# Fitting a Minibinder to a Burkholderia Transposase

The starting design is a 77-residue minibinder that lays its beta strands against a transposase family protein from Burkholderia.

Target sequence: MKEQGIRGLPGYLVRHVDEGAKALVIDADVKLEVMPCPHCDSDQVVGFGRRHRTVIDRPTRGRSVQIQLTVRRLQCKACSRTFCEMLPGVNEKRFMTDRLVKWIVAQAAKRTYVSIASEIGVAESTIRSICRDFPDLDRPRGRQRV

Starting binder: GRRKLYIYRLSERAYRELERISDRFPNLVFSQYAGRYYVFLFSDDRREVRRVRREMRRLSRRFGGVTERVYPARAFQ

Computed backbone of the complex, before any changes:
């Protein structure tokens, strides 16, 4: 079987893509087999269950993009803490790719929050929250009014 | 091939600097996780790895706080 990734978002293995008229749904797994414990940096990390997560990604050609992930829960045997495995390139508080967050902030300079929310399939309040938390990531250093 | 996974933990300053020049390193994955700053490289290309390691040494000299862990890597099953 050929390994298939998500273009522009390394660290994932695609199992299936469901292409709808308004939405693209990507079933994927996290590609990272190991990582050190984020709390104590030990390599003694074992599997401790699985969870399903939906991550929203940047829209493409007018379709919203969802990544349906099976995410491992892990336990560190050195410090006993449990945690979900890291999702490369994903904002874990919002379950959106980092590139979507950057794209939203850039779009908000040009468009209404309602319009952006409709395109990517989230609530307007989510767009407002992101723009409050991540003001103008694309603004040139030294701030210029254009 | 014999791909490896390189996990870097960086100080925030080193992370932001590398992020600013990330176009020069298109296969790096930047991730903030559990209050820490991580950069991943999944590669079997010796030239790519050497280039990334050189930059990590430069960042470590300027900002400190750069560690590397190397693992064998397999496709997720």
């Amino acid at each position: 079987m050929k390994e298939q990734g998500i273009r522009g978002l390394p660290g994932y293995l695609v199992r299936h893509v469901d292409e709808g008229a308004k939405a693209l749904v990507i079933d994927a797994d996290v590609k990272l087999e190991v990582m050190p414990c984020p709390h104590c940096d030990s390599d003694q990390v074992v599997g401790f269950g699985r969870r399903h997560r939906t991550v929203i990604d940047r829209p493409t050609r007018g379709r919203s993009v969802q990544i349906q992930l099976t995410v491992r829960r892990l336990q560190c045997k050195a410090c006993s803490r449990t945690f979900c495995e890291m999702l490369p390139g994903v904002n874990e508080k919002r379950f959106m790719t980092d590139r979507l967050v950057k794209w939203i902030v850039a779009q908000a300079a040009k468009r209404t929050y309602v319009s952006i929310a409709s395109e990517i399939g989230v609530a307007e309040s989510t767009i407002r929250s992101i723009c409050r938390d991540f003001p103008d990531l694309d603004r040139p250093r030294g701030r210029q009014r254009v | 091939g014999r791909r490896k996974l390189y996990i870097y933990r960086l100080s925030e300053r080193a992370y932001r600097e590398l992020e600013r020049i990330s176009d020069r390193f298109p296969n790096l994955v930047f991730s903030q996780y559990a209050g820490r700053y991580y950069v991943f490289l999944f590669s079997d290309d010796r030239r790519e790895v050497r280039r990334v390691r050189r930059e990590m040494r430069r960042l470590s000299r300027r900002f400190g706080g750069v560690t590397e862990r190397v693992y064998p890597a397999r496709a997720f099953q």

The binder's strands cover a largely nonpolar target patch formed by Pro10, Leu32, Pro38, Met86 and Pro88. To one side, binder Arg69 pairs with target Asp41 and Asp43.

All structures and binding outcomes here are computed; none has been measured. Each variant is compared with the baseline, the best design so far. Residues belong to the binder unless marked as the target's.

## Strand 2 and the tail

Is the variant with Tyr33→Pro, Tyr71→His and Arg74→Lys predicted to be the better binder? Tyr33, in strand 2, rests on target Pro38, Glu85, Met86 and Glu92 and hydrogen-bonds to the target's Cys84 backbone. Tyr71, in strand 4, touches target Val34 and Asp43, while Arg74, in the tail, pairs with target Glu33.

Result: No, predicted worse, with no reliable binding pose. Proline lacks a backbone NH and may distort the strand, though the other substitutions could contribute.

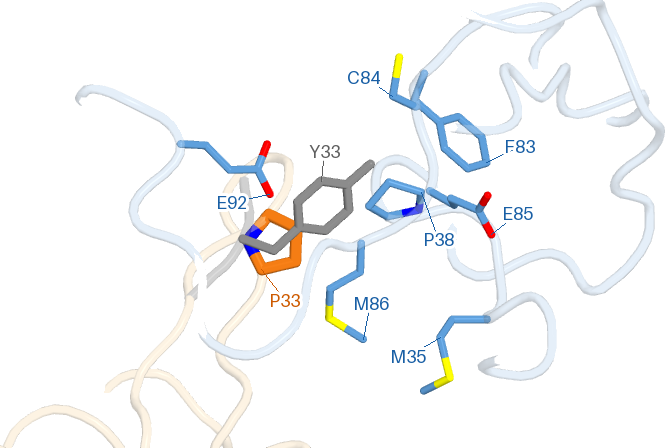
Tyr33→Pro near target Pro38, Cys84 and Met86, with the old side chain gray, the new one orange and target residues blue. These views use one predicted model apiece and draw its polar contacts as dashes; the text goes by what most predictions agree on, which may be fewer bonds.

Would Phe76→Lys leave binding unaffected? This tail residue only grazes target Leu13 and Lys31.

Result: Yes, essentially unaffected in the model. Lysine still brushes target Leu13, and the ring probably had little to contribute.

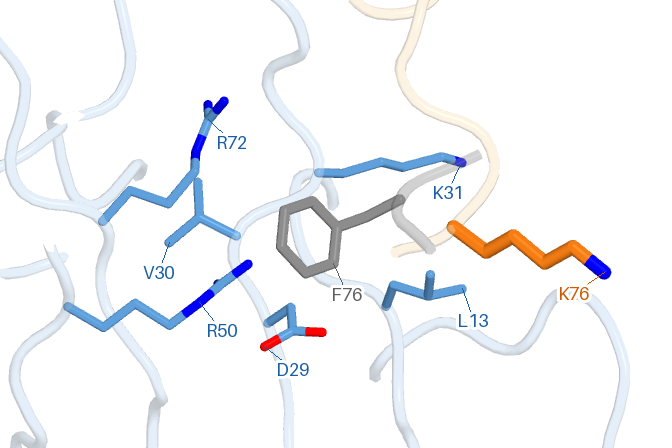
Phe76→Lys near target Leu13 and Lys31.

## Around the target's Pro38

Does Arg36→Thr gain or lose affinity? Arg36, in strand 3, lies against target Pro38 and hydrogen-bonds to its backbone.

Result: Neither; predicted affinity is unchanged. Threonine gives up the packing but keeps the hydrogen bond, and Arg9 now bonds to that backbone too, perhaps compensating.

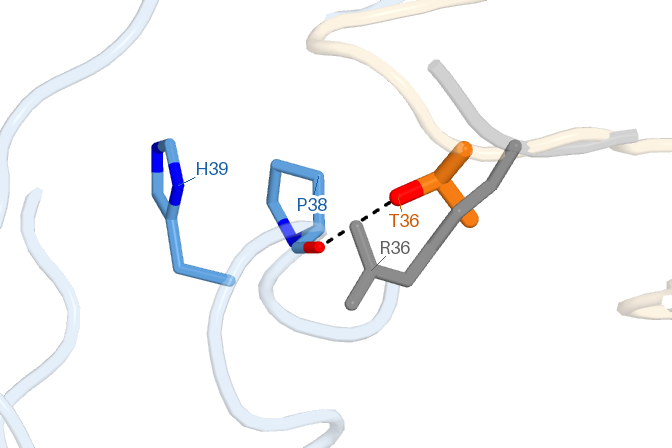
Arg36→Thr beside target Pro38 and His39.

After Tyr33→Leu, Arg74→Ser and Ala75→Tyr, does the binder hold on more or less avidly? Tyr33 spans target Pro38 and Met86, Arg74 pairs with target Glu33, and neighboring Ala75 skims that same glutamate.

Result: Apparently neither; modelled binding looks unchanged. Leu33 packs against target Met35, Pro38 and Met86 without the hydrogen bond, and neither new tail residue makes lasting contact. Arg69 loses its salt bridge to target Asp41, while Ser22 bonds to target Lys102. Position 33 seems not to need a ring.

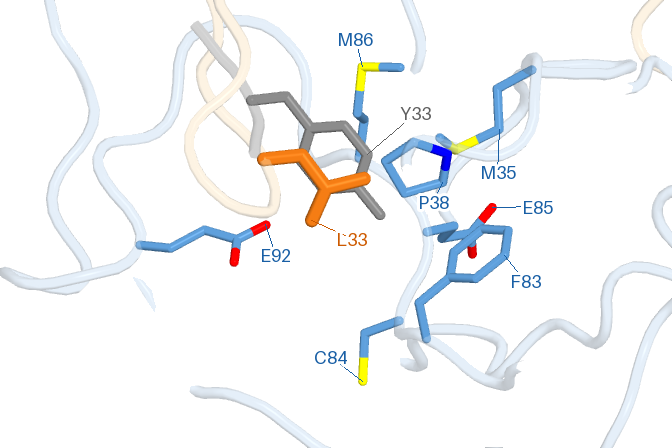
Tyr33→Leu among target Met35, Pro38 and Met86.

Does Arg36→Tyr bind more tightly than the baseline? Here again, the arginine offers target Pro38 both packing and a hydrogen bond.

Result: No, predicted binding is essentially unchanged. Tyrosine lies against target Pro38 and His39, and Arg9 picks up the backbone bond. With threonine also accepted, this position looks permissive.

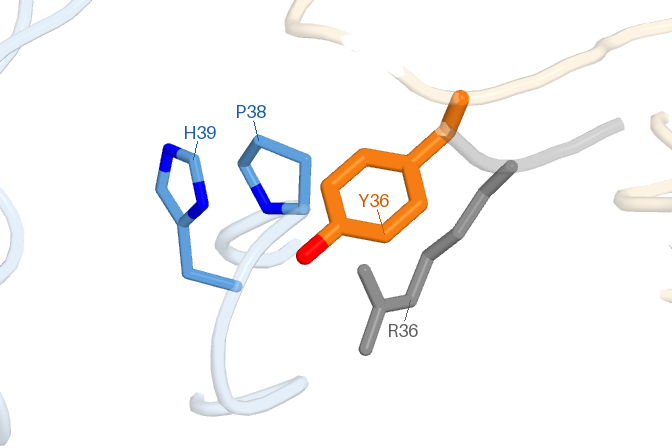
Arg36→Tyr beside target Pro38 and His39.

Do Tyr33→Glu, Arg36→Tyr and Arg69→Tyr leave binding better or worse? Tyr33 and Arg36 both touch target Pro38. Arg69, in strand 4, packs against target Pro36 and pairs with target Asp41 and Asp43.

Result: Predicted worse, and the model cannot place the binder confidently. Tyr36 was harmless alone, so suspicion falls on putting an acid near target Glu85 and Glu92, removing Arg69's charge, or both.

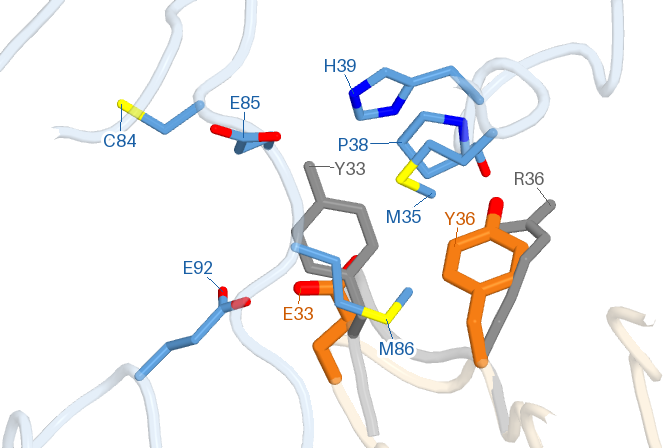
Tyr33→Glu and Arg36→Tyr laid onto the earlier pose, near target Pro38, Met86 and Glu92.

## The chain ends and strands 3 and 4

Is Arg3→Lys predicted to make a better binder? Arg3, in the N-terminal loop, sits close to the like-charged target Lys31.

Result: No, predicted comparable. Lysine keeps the positive charge and makes no lasting contact, so any repulsion here is probably minor.

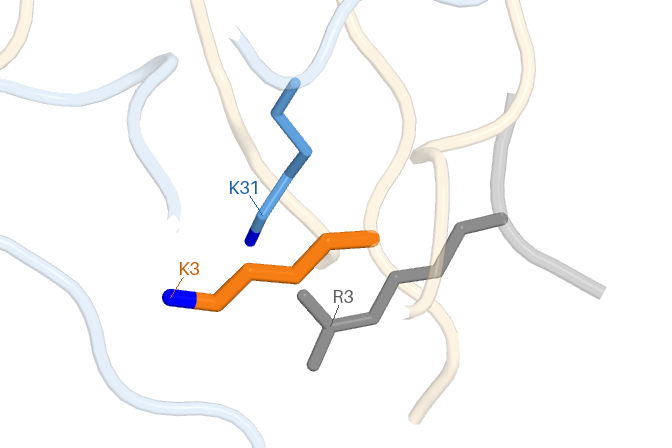
Arg3→Lys near target Lys31.

Would Arg74→Glu leave binding unaffected? It reverses the charge of a tail residue that forms a salt bridge with target Glu33.

Result: Yes, essentially unaffected in the prediction. The new glutamate stays clear of the target, and Tyr33 gains a bond to the target's Met86 backbone. Exposed salt bridges are often worth little, as this one seems to be.

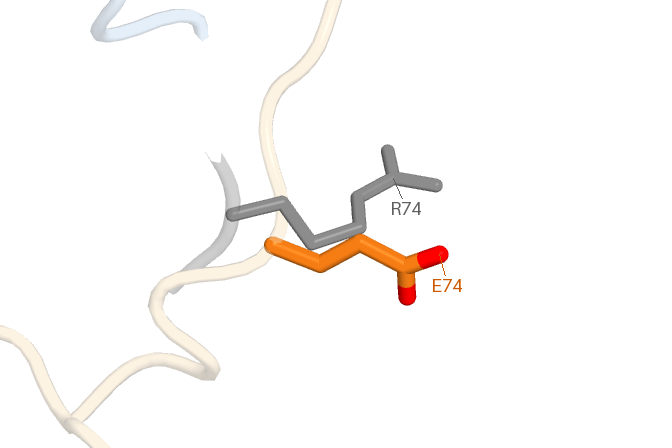
Arg74→Glu with the old binder laid onto the new pose and no target residue close enough to draw.

Does the variant with Tyr38→Lys, Phe42→Tyr and Phe76→Ile gain or lose affinity? In strand 3, Tyr38 rests on target Met86 and Phe42 on target Lys31. Phe76 only grazes the target.

Result: It is predicted to lose affinity, and no dependable pose emerges. Position 76 has already accepted lysine, so the strand substitutions are likelier causes, particularly swapping a ring for a charge against methionine.

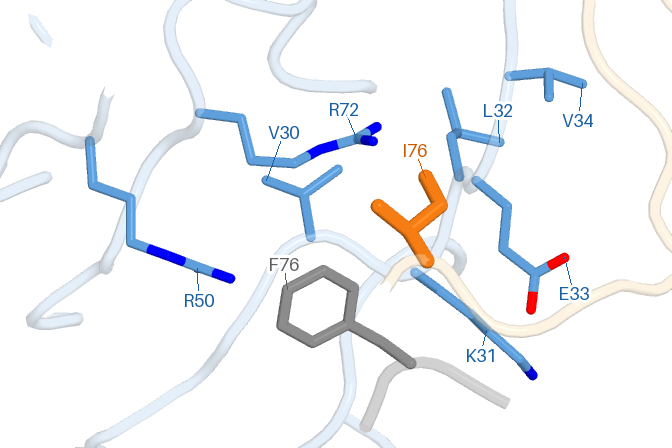
Phe76→Ile laid onto the earlier pose, near target Lys31, Leu32 and Glu33.

After Tyr71→Ile, is the target bound more or less avidly? Tyr71 packs against target Val34 and hydrogen-bonds to target Asp43.

Result: Apparently neither in the model, although the pose shifts. Isoleucine meets target Glu33, and Arg69 loses its bonds to both aspartates. Meanwhile Arg36 pairs with target Asp41, Ser31 bonds to the target's Gly89 backbone and Leu5 reaches target Pro10, plausibly offsetting the losses.

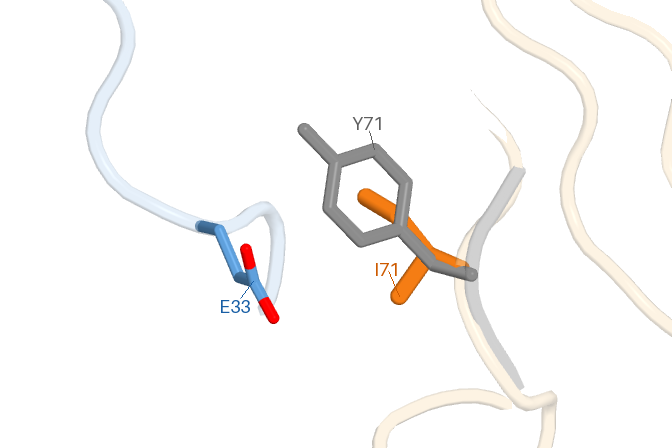
Tyr71→Ile near target Glu33, with the old binder laid onto the new pose.

Does Ala75→Leu bind more tightly than the baseline? The alanine, in the tail, only skims target Glu33.

Result: No, computed binding is essentially unchanged. Leucine merely brushes target Lys31, so its extra bulk seems to go unused.

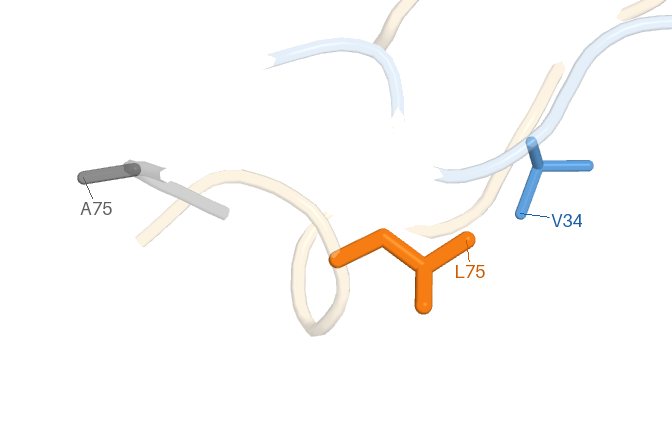
Ala75→Leu near target Val34, with the old binder laid onto the new pose.

Does Ala75→Gly leave binding better or worse? This removes the small side chain that skims target Glu33.

Result: Neither; predicted binding looks about equal. Glycine makes only glancing contact with target Leu13, suggesting the methyl group added little.

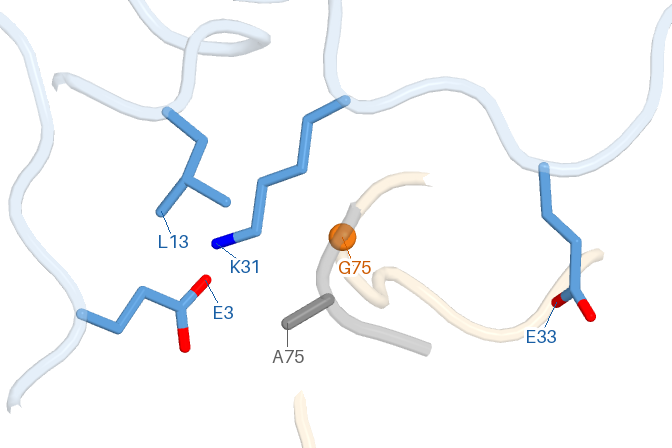
Ala75→Gly near target Leu13, Lys31 and Glu33.

Is Phe42→Leu predicted to make a better binder? Phe42, in strand 3, leans on target Lys31.

Result: No, predicted comparable. Leucine settles against target Pro10. Tyr38 reaches target Met35 and Ser31 bonds to the target's Gly89 backbone, but Arg69 loses its salt bridge to target Asp41 and Tyr71 leaves target Val34. These changes may cancel, and the baseline remains the starting design.

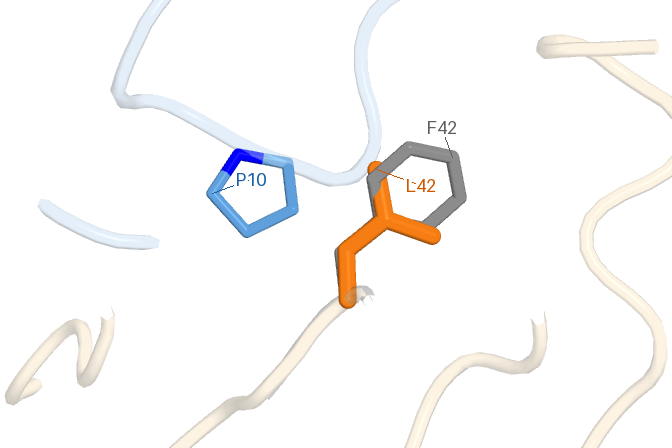
Phe42→Leu beside target Pro10, with the old binder laid onto the new pose.

## Strands 1 and 2 and their surroundings

Would Tyr33→Asn leave binding unaffected? The tyrosine covers target Pro38, Glu85, Met86 and Glu92 and bonds to the target's Cys84 backbone.

Result: No, binding is predicted to rise, and this variant becomes the baseline. Asparagine keeps the Cys84 bond and Met86 packing and adds a hydrogen bond to target Glu92. Phe30 also pairs backbone to backbone with target Gly89. A compact, neutral amide may satisfy the polar groups while letting strand 2 settle closer.

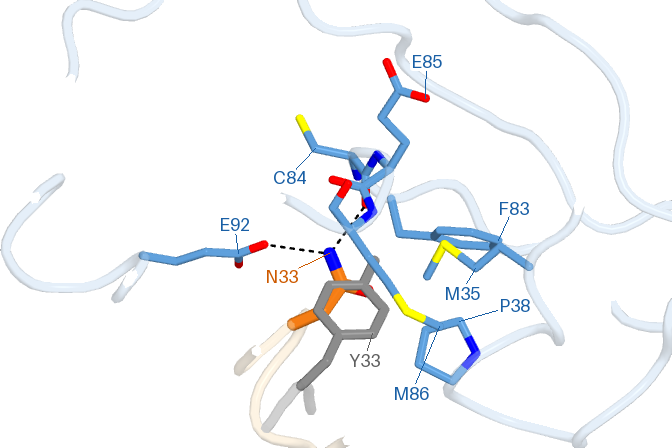
Tyr33→Asn among target Cys84, Met86 and Glu92.

Does the variant with Val29→Tyr, Phe30→Tyr and Ala75→Phe gain or lose affinity? Val29, in strand 2, touches target Pro10 and Pro88. In this baseline, Phe30 and Ala75 form backbone hydrogen bonds with target Gly89 and Glu33, respectively.

Result: It gains a great deal of predicted affinity and becomes the baseline. Tyr29 spreads over target Leu9, Pro10, Pro88 and Gly89 and bonds to the target's Gly8 backbone. Tyr30 keeps its backbone pairing, Phe75 packs against target Glu33 and Val34, and Phe40 reaches target Pro88. Aromatic rings stack well on prolines, making Tyr29 an appealing explanation, but none of these substitutions is tested alone.

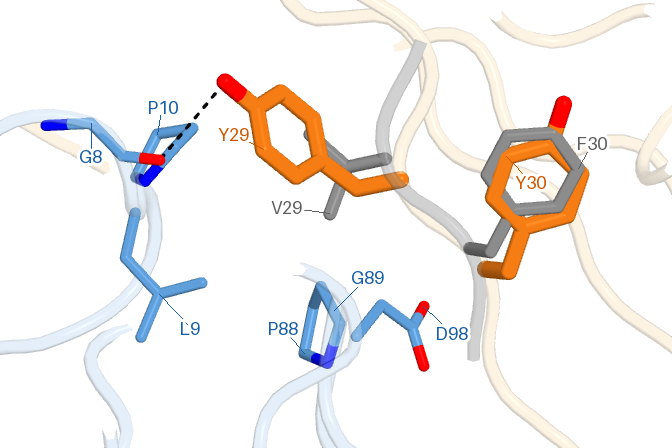
Val29→Tyr and Phe30→Tyr near target Gly8, Pro10, Pro88 and Gly89.

After Asp23→Glu, Asn33→Asp and Gln77→Ser, does the binder hold on more or less avidly? Asp23, in helix 1, has no lasting target contact. Asn33 bonds to the target's Cys84 backbone and touches target Met86, while terminal Gln77 rests on target Lys31.

Result: Less avidly, the model suggests, so the baseline stays. Glu23 remains free, Ser77 only grazes the target, and Ala34 leaves target Pro38. Asp33 still touches target Met86 but loses the hydrogen bond and puts a negative charge near target Glu92. That repulsion is a plausible cause, though it is not isolated.

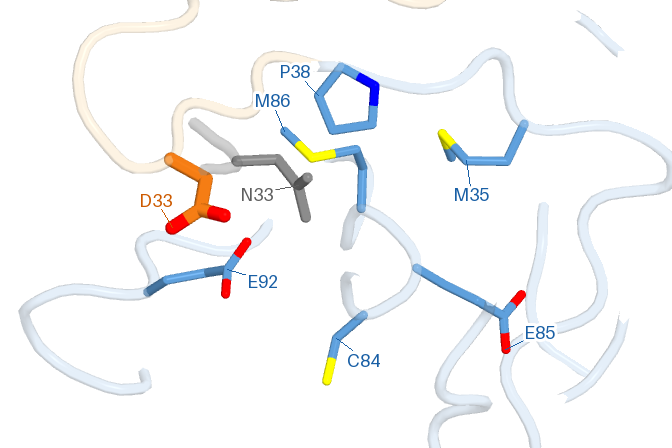
Asn33→Asp near target Cys84, Met86 and Glu92.

Does Leu5→Val bind more tightly than the baseline? Leu5, in strand 1, now makes only slight contact with target Leu32.

Result: Yes, it is predicted to bind more tightly and is carried forward. Valine packs against target Leu32, and its neighbors rearrange. Phe40 and Phe42 leave that leucine and Phe75 stops packing on target Glu33, while Tyr71, Phe42 and Phe76 gain target Leu32, Pro88 and Lys31, respectively. The shorter, strand-favoring side chain may let the nearby rings fit better.

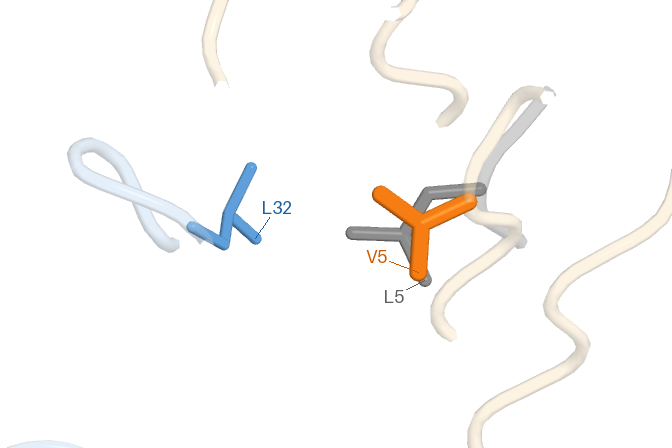
Leu5→Val beside target Leu32.

Does Gln32→Arg leave binding better or worse? Gln32, in strand 2, only brushes target Glu92.

Result: Neither; predicted binding looks about equal, and the baseline stays. Arginine forms no salt bridge with that glutamate, probably being poorly placed for one. Val5 also loses its packing on target Leu32, for no evident reason.

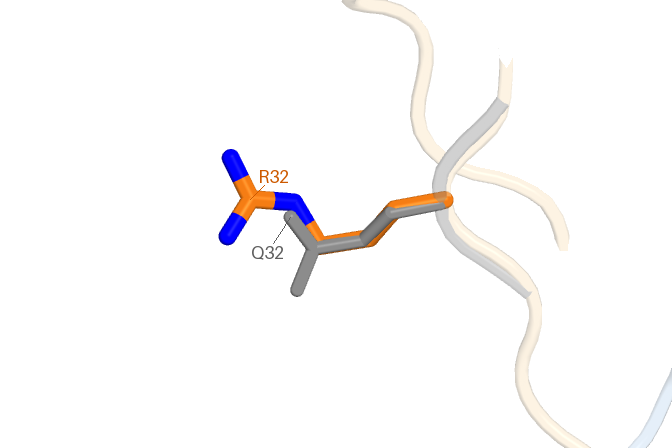
Gln32→Arg, with no target residue close enough to draw.

## What this target wants

The best design carries Leu5→Val, Val29→Tyr, Phe30→Tyr, Tyr33→Asn and Ala75→Phe. It is predicted to bind far better than the starting design, with a confidently modelled interface.

Final binder: GRRKVYIYRLSERAYRELERISDRFPNLYYSQNAGRYYVFLFSDDRREVRRVRREMRRLSRRFGGVTERVYPARFFQ

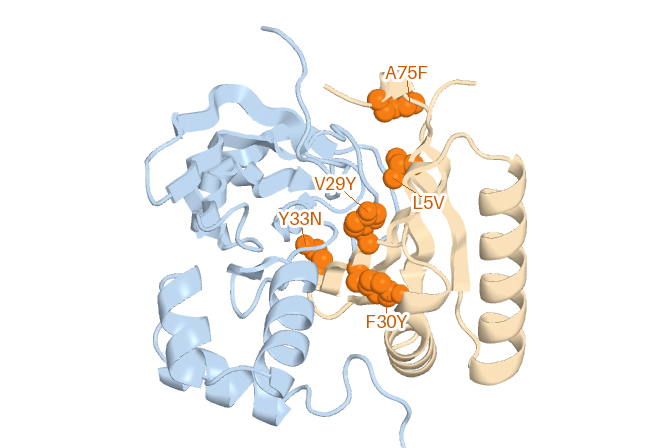
The final complex, with the target pale blue, the binder pale orange and the side chains that differ from the start as orange spheres.

The predictions favor aromatic coverage of the target's nonpolar patch, with Tyr29, Tyr38, Phe40 and Phe42 spread over target Pro10, Pro38, Met86 and Pro88. The largest gain comes from Tyr29, Tyr30 and Phe75 as a group. Beside target Leu32, a compact valine is preferred to leucine at position 5.

At position 33, the models favor a small, neutral hydrogen-bonding side chain that reaches the target's Cys84 backbone. Backbone pairing from positions 30 and 75 to target Gly89 and Glu33 helps define the pose. Arg69 and Tyr71 engage the target's Asp41–Asp43 loop, although a shifted pose can manage without those bonds. Positions 3, 32, 36 and 74 look tolerant.

The predictions argue against proline or an acid at position 33 and lysine at position 38, though each appears only alongside other substitutions.